# Substitutions in a nanobody against a Bacillaceae peptidoglycan hydrolase-like protein

The target is a peptidoglycan hydrolase-like protein with a peptidoglycan-binding domain, from Bacillaceae.

Target sequence: MILRHGDRGKNVEQLQEDLLTLGENLPNYGADGHFGDETEAAVRSFQSRHNLHVDGVVGPETFGQIERLLAADEELYRVQVGAFSTRENAETIEEQLKNDGYDTYIVKG

Starting nanobody, numbered sequentially along the chain: QVQLQESGGGLVQAGGSLRLSCAASGRTSNPHIMGWFRQAPGKEREFVAAIGRWSGVTKYVDSVKGRFTISRDNSKNTVYLEMNSLKPEDTAVYYCGASDDMRRSWYNLEKYDYWGQGTQVTVSS

Co-folded model of the target and the binder:
């Protein structure tokens, strides 16, 4: 799949949302599903910031960098707060942490 | 619409290996994200592994790291799950899922747009 100036549709809208998420600007039209001058400028800015070929065309190289950056934002950092011989003891601590506003879960190892 | 077809399931002894395949077809046959989930009897469907279309980035649930390898052949629109050192706890129906949106969670089954019908993997002790 390649996206370029003049393209329209949901793939263009998704690209525009990706660029906004990754810190580019679409100040006049936003994610409107139309690959115009504003979207091309954002693509060129993205390509330049990430040392890609600056051609304003979104092909596999540019999609690949977008994918890597979006995937890195979804990494999970886990803190294990204890290990217990019974589930009831683990659930007691879990409930205390949830009452303090933390998301928690129990892993049986 | 994308259609997903799993294959490669079966019965294997603990310590054994299986390779699952999932072929994507339809008008948009090369989704941005493809992944594997599994559902054991009486449990919820849970994340196993996922792979991106463009950069080869992979993600795994901790319990399969080092034993399972996800890979993707974009020319065949097919994703694979190589499962080694299988344990009885890996027994489940394995489902292939796909998403057209790279911004969505790779771990959350609710963010996948397309699903196959599943393939049974049974690991005997």
């Amino acid at each position: 799949m390649i996206l370029r100036h003049g393209d329209r549709g949901k793939n263009v809208e998704q690209l525009q949302e990706d660029l906004l998420t990754l810190g580019e600007n679409l100040p006049n039209y936003g994610a409107d599903g139309h690959f115009g001058d504003e979207t091309e400028a954002a693509v060129r800015s993205f390509q330049s910031r990430h040392n890609l070929h600056v051609d304003g065309v979104v092909g596999p190289e540019t999609f690949g960098q977008i994918e890597r950056l979006l995937a890195a934002d979804e990494e999970l950092y886990r803190v294990q707060v204890g290990a217990f011989s019974t589930r009831e003891n683990a659930e007691t601590i879990e409930e205390q942490l949830k009452n303090d506003g933390y998301d928690t879960y129990i892993v049986k190892g | 619409q994308v259609q997903l077809q799993e294959s490669g399931g079966g019965l294997v002894q603990a310590g054994g290996s299986l390779r699952l395949s999932c072929a994507a077809s339809g008008r948009t046959s090369n989704p941005h994200i493809m992944g594997w989930f599994r559902q054991a009897p009486g449990k919820e469907r849970e994340f196993v592994a996922a792979i991106g279309r463009w950069s080869g980035v992979t993600k795994y649930v901790d319990s399969v790291k080092g034993r399972f390898t996800i890979s993707r052949d974009n020319s065949k629109n097919t994703v694979y799950l190589e499962m080694n050192s299988l344990k009885p706890e890996d027994t489940a129906v394995y489902y292939c899922g796909a998403s057209d949106d790279m911004r969505r969670s790779w771990y959350n089954l609710e963010k996948y747009d397309y699903w196959g019908q599943g393939t049974q993997v049974t690991v005997s002790s």

All structures and binding outcomes here are computed predictions, not measurements.

## S55T

Predicted binding to the target after S55T is about unchanged. In the binder's CDR2 loop, Ser55 rests against target Gly64 and Arg68 and hydrogen-bonds to Glu67 through both backbone and side chain. Threonine keeps the hydroxyl and all these contacts, so its extra methyl group seems tolerated. The starting design remains the running best.

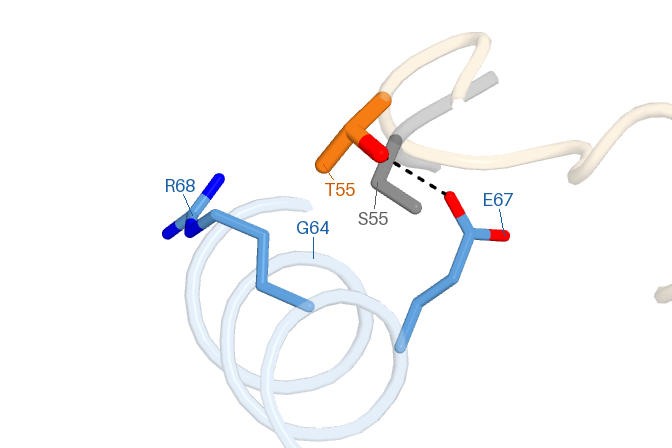
S55T beside target Gly64, Glu67 and Arg68, with the old side chain gray, the new one orange and target residues blue. Only one of the repeated predictions is pictured each time, with dashes for its possible hydrogen bonds; some don't hold up in repeat predictions, and the text doesn't count them.

## R103K

Introduced into CDR3, R103K has little effect on predicted binding. Binder Arg103 lies against target Glu17, Asp18 and Leu70, forming a salt bridge with Asp18. Lysine keeps only the Leu70 contact, but a positive charge near this acidic patch may be enough. Arginine stays.

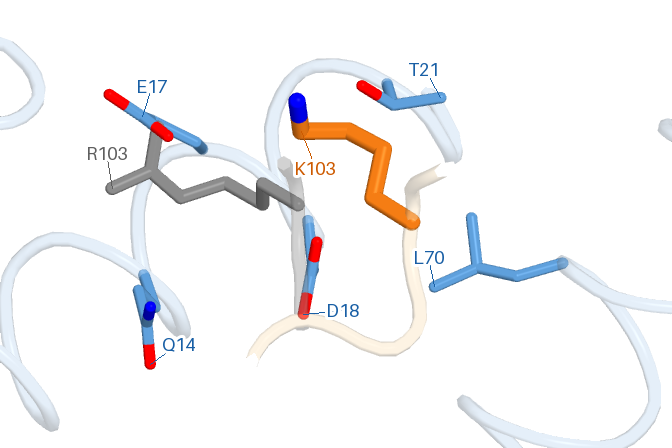
R103K with target Gln14, Glu17, Asp18, Thr21 and Leu70.

## D100Q

The D100Q variant is predicted to bind about as well as the running best. This CDR3 residue hydrogen-bonds to target Gln14 before and after the substitution. The bond involves the backbone, which may explain why the side chain matters little. Asp100 is retained.

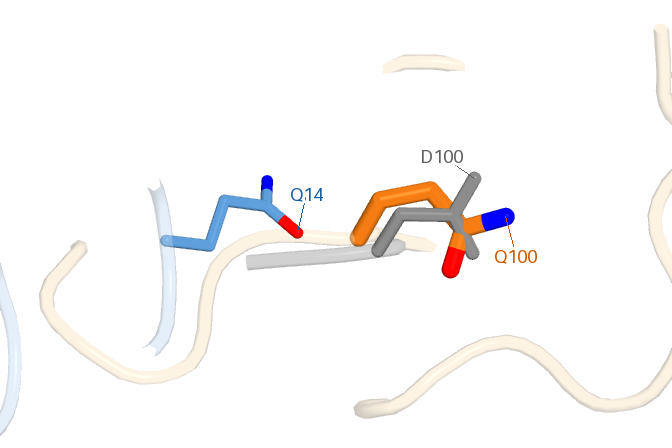
D100Q with target Gln14.

## G52T

Modelled binding after G52T is reduced. Gly52 in CDR2 only grazes target Glu67, and the variant cannot be placed reliably on the target. Glycine may provide room, or a backbone shape, that branched threonine cannot.

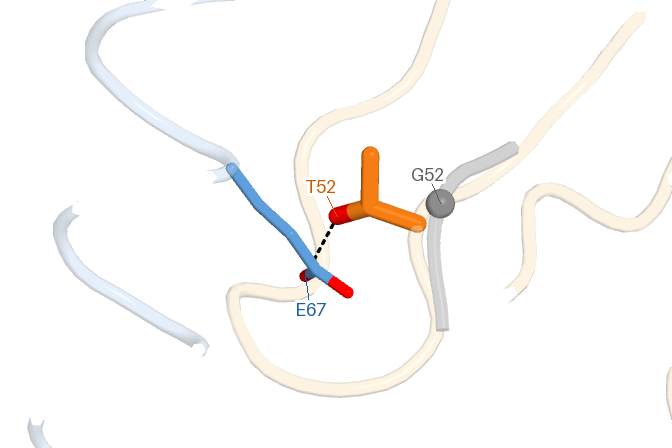
G52T with target Glu67.

## W54L

In this binder, W54L impairs predicted binding. Trp54 in CDR2 spreads its rings over target Met1, Pro60, Phe63 and Glu67, a largely nonpolar patch. The variant has no dependable pose, but leucine is plausibly too small to cover that surface.

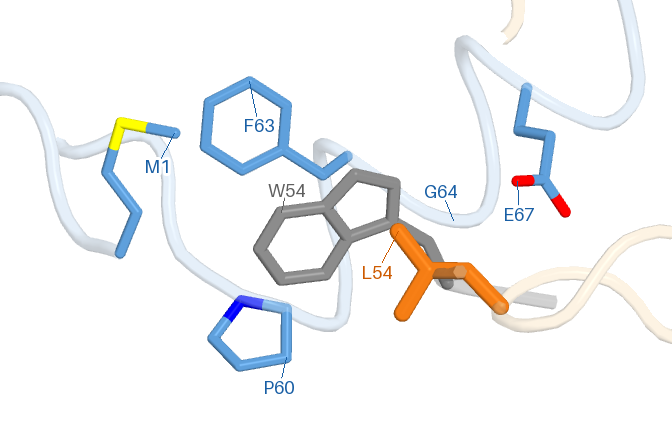
W54L with target Met1, Pro60, Phe63, Gly64 and Glu67.

## G52R

The G52R variant is predicted to be a far worse binder than the running best. Arginine might seem a good partner for nearby target Glu67, yet no convincing complex emerges. Together with the threonine result, this suggests that binder position 52 has little room for a side chain.

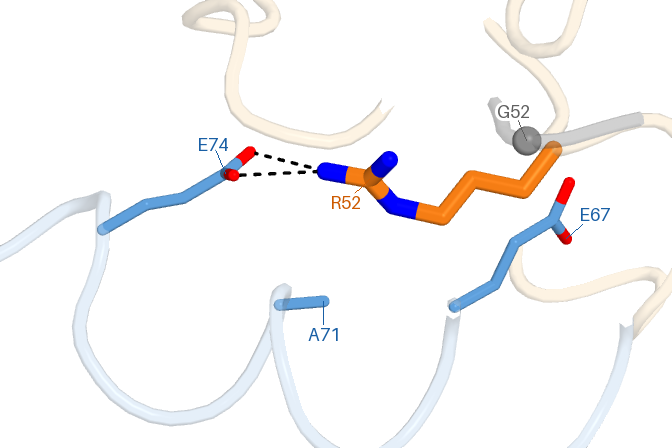
G52R with target Glu67, Ala71 and Glu74.

## M102Y

Computed binding falls after M102Y. Met102 in CDR3 nestles against Ile66 and Glu67 on a target helix. The variant's placement is uncertain, though a rigid aromatic ring may not fit where flexible methionine does.

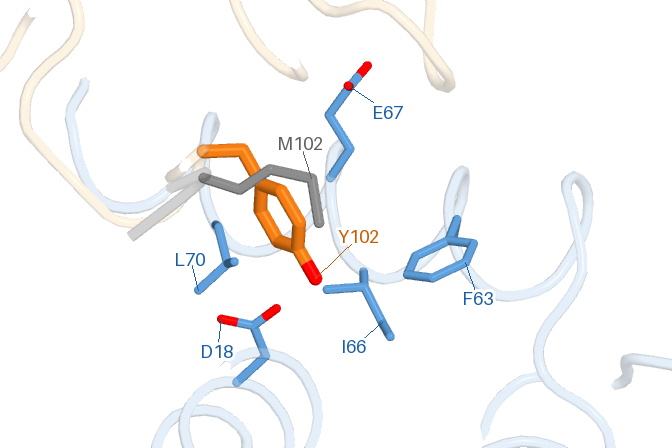
M102Y laid onto the earlier design's pose, with target Asp18, Phe63, Ile66, Glu67 and Leu70.

## Y107H

Introducing Y107H leaves predicted binding about the same. Tyr107 in CDR3 leans on target Glu74 and Leu76, whereas the smaller histidine only brushes Glu74. Binder Asp62 and Ser105 lose polar contacts, perhaps offset by a new salt bridge from binder Lys59 to target Glu74. The starting design is still the running best.

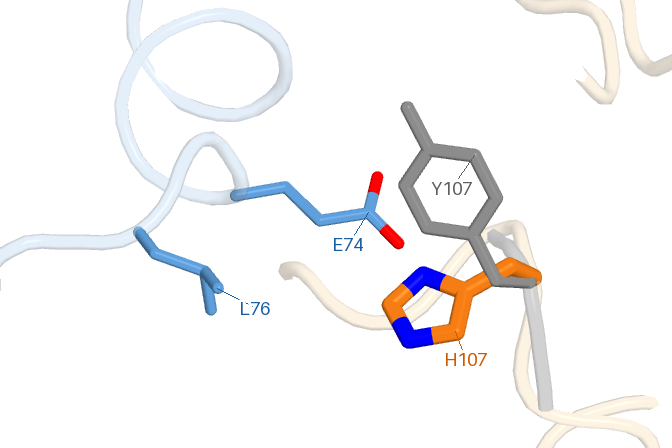
Y107H with target Glu74 and Leu76.

## H32E

The H32E variant is predicted to bind better than the running best, and it is carried forward. His32 in CDR1 has only glancing contact with target Met1, Gln14, Phe63 and Glu67, and glutamate merely skims Glu67. The backbone hydrogen bond between binder Asp100 and target Gln14 is also lost. These contacts do not explain the gain.

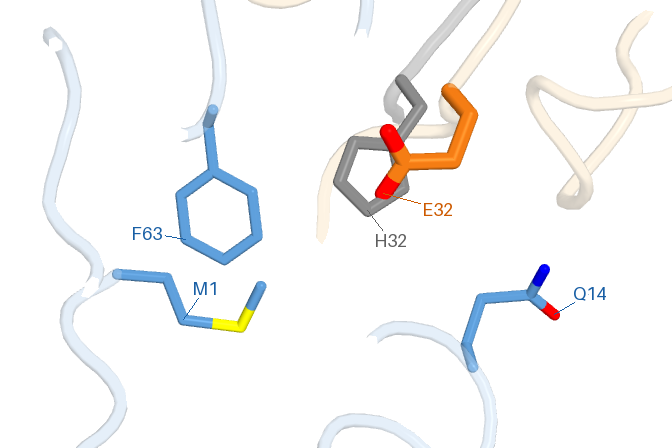
H32E with target Met1, Gln14 and Phe63.

## S55R

Predicted binding after S55R is sharply reduced. Arginine still meets target Gly64 and Arg68, but it gives up serine's side-chain hydrogen bond to Glu67 and brings a positive charge close to Arg68. Repulsion and bulk probably outweigh the backbone hydrogen bonds that binder Gly56 and Val57 gain with target Glu67.

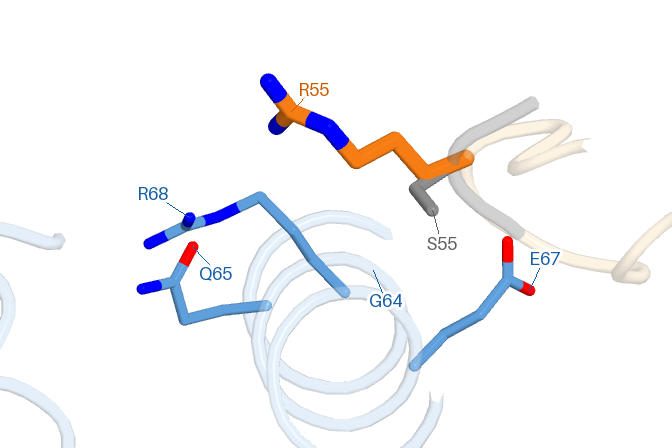
S55R with target Gly64, Gln65, Glu67 and Arg68, the old binder laid onto the new pose.

## K59Y

Placed in CDR2, K59Y severely impairs modelled binding. Lysine and tyrosine both sit against target Ala71 and hydrogen-bond to its backbone, so the contacts leave the drop unexplained. Losing a positive charge near target Glu74 is one possible cause.

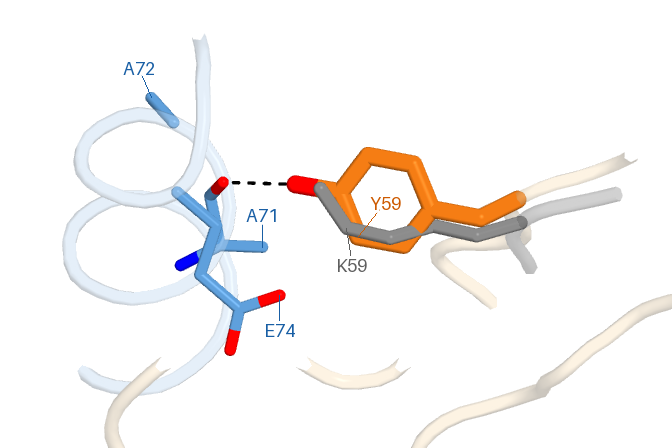
K59Y with target Ala71, Ala72 and Glu74.

## W106Y

The W106Y variant is a better predicted binder and becomes the running best. In CDR3, tyrosine keeps tryptophan's contact with target Ala71 and restores a backbone hydrogen bond to Glu74 seen in the starting design.

The binder's framework also gains contacts: Lys43 with target Gly101, Asp62 with target Tyr105, and Ser63 through a hydrogen bond to target Asp103. The smaller ring may let the nanobody settle closer to this second surface.

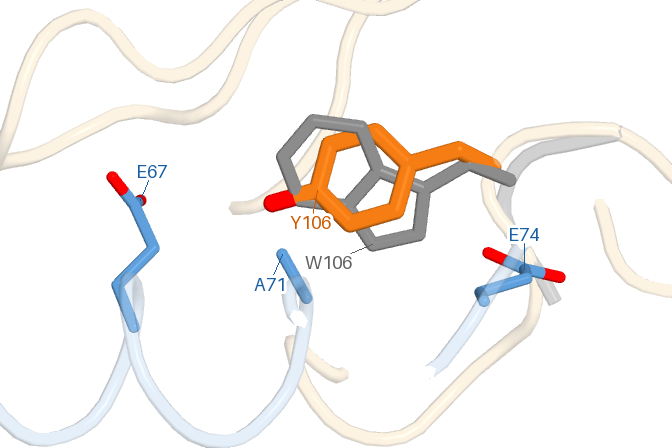
W106Y with target Glu67, Ala71 and Glu74, the old binder laid onto the new pose.

## S55A + D101N + R104K

Computed binding improves after S55A + D101N + R104K, and all three substitutions are carried forward. Binder Ala55 stays against target Gly64 and Arg68. It lacks serine's hydroxyl bond to target Glu67, but its neighbours Gly56 and Val57 gain backbone hydrogen bonds to that residue.

In CDR3, Asn101 removes a negative charge close to target Asp18 and lightly touches Gln14. Lys104 has no lasting target contact, where arginine grazed Glu74. Relief of charge repulsion is a plausible contributor, but no single substitution can be credited.

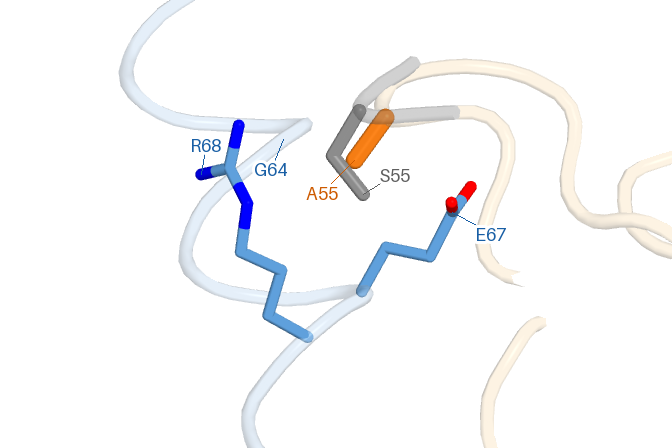
S55A with target Gly64, Glu67 and Arg68.

## A55K + N101Y + Y107E

Introduced together, A55K + N101Y + Y107E greatly weaken predicted binding. With no trustworthy pose, the causes can only be inferred. Binder Lys55 would put a long, positive side chain near target Arg68, as arginine did. Binder Tyr101 adds bulk near target Gln14, and binder Glu107 would face the target's acidic Glu74 and Glu75. Any of these could contribute.

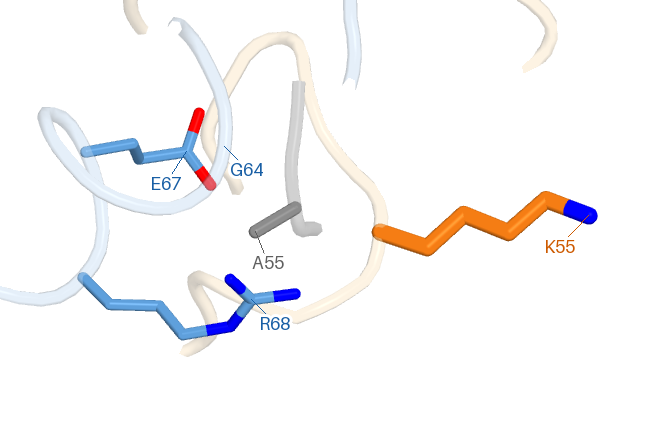
A55K laid onto the earlier design's pose, with target Gly64, Glu67 and Arg68.

## N30S

The N30S variant is expected to bind about as well as the running best. Neither asparagine nor serine at this CDR1 position makes sustained contact with the target, and the substitution is not kept.

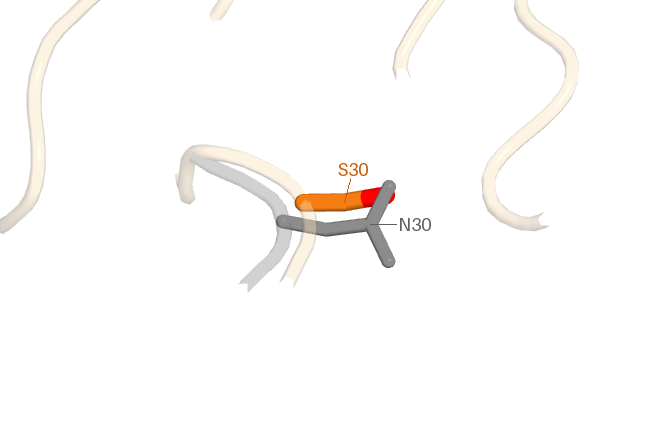
N30S, with no target residue close enough to draw.

## N30S + E32H + Y107R

Predicted binding after N30S + E32H + Y107R is essentially unchanged, so the running best stands. Binder position 30 stays out of contact, while the restored His32 meets target Phe63, which glutamate did not. Binder Arg107 only skims target Glu74, where tyrosine covered Glu74, Glu75 and Leu76. The effects may each be small, or they may cancel.

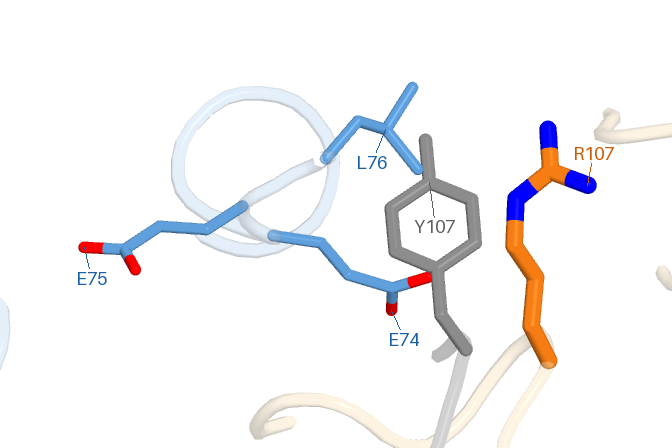
Y107R with target Glu74, Glu75 and Leu76.

## N30S + P31L + E110G

Adding N30S + P31L + E110G makes little difference to modelled binding. Positions 30 and 31 in CDR1 and 110 in CDR3 have no stable target contact before or after, which probably explains their tolerance. None of these substitutions is kept.

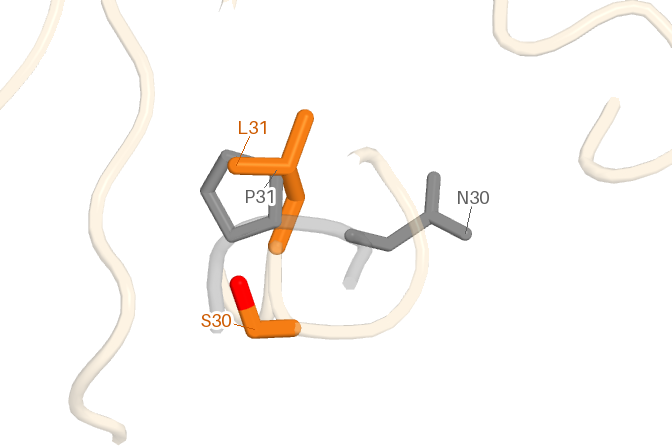
N30S and P31L, with no target residue close enough to draw.

## The resulting design

The overall best carries H32E + S55A + D101N + R104K + W106Y. It is predicted to bind far better than the starting nanobody, and its interface is modelled with confidence.

Final sequence: QVQLQESGGGLVQAGGSLRLSCAASGRTSNPEIMGWFRQAPGKEREFVAAIGRWAGVTKYVDSVKGRFTISRDNSKNTVYLEMNSLKPEDTAVYYCGASDNMRKSYYNLEKYDYWGQGTQVTVSS

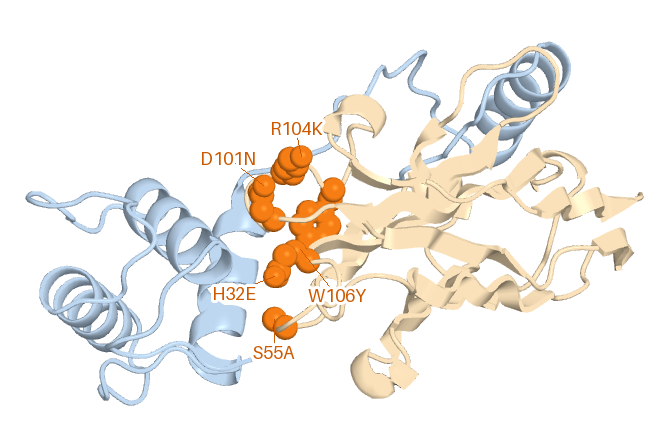
The final complex, with the target pale blue, the binder pale orange and side chains that differ from the start as orange spheres.

## What this target wants from a binder

The predictions favor a CDR2 that fits closely against the helix around target Glu67, with backbone hydrogen bonds from binder residues 53 to 57. They favor glycine at 52, tryptophan at 54 over the nonpolar patch, a small side chain at 55, and lysine at 59 near target Ala71 and Glu74.

In CDR3, the favored design has flexible methionine at 102, a positive residue at 103 facing target Glu17 and Asp18, and tyrosine rather than tryptophan at 106. A modest, neutral side chain at 101 may help, while 107 tolerates histidine as well as tyrosine. The framework extends the interface, with binder Arg38, Asp62 and Glu89 forming salt bridges to target Asp103, Arg78 and Lys98, respectively. Glutamate at binder position 32 improves predicted binding when first introduced, but has no clear contact role.

On the binder, the predictions argue against enlarging Gly52, shrinking Trp54, putting tyrosine at 59 or 102, or placing a long, positive side chain at 55 beside target Arg68.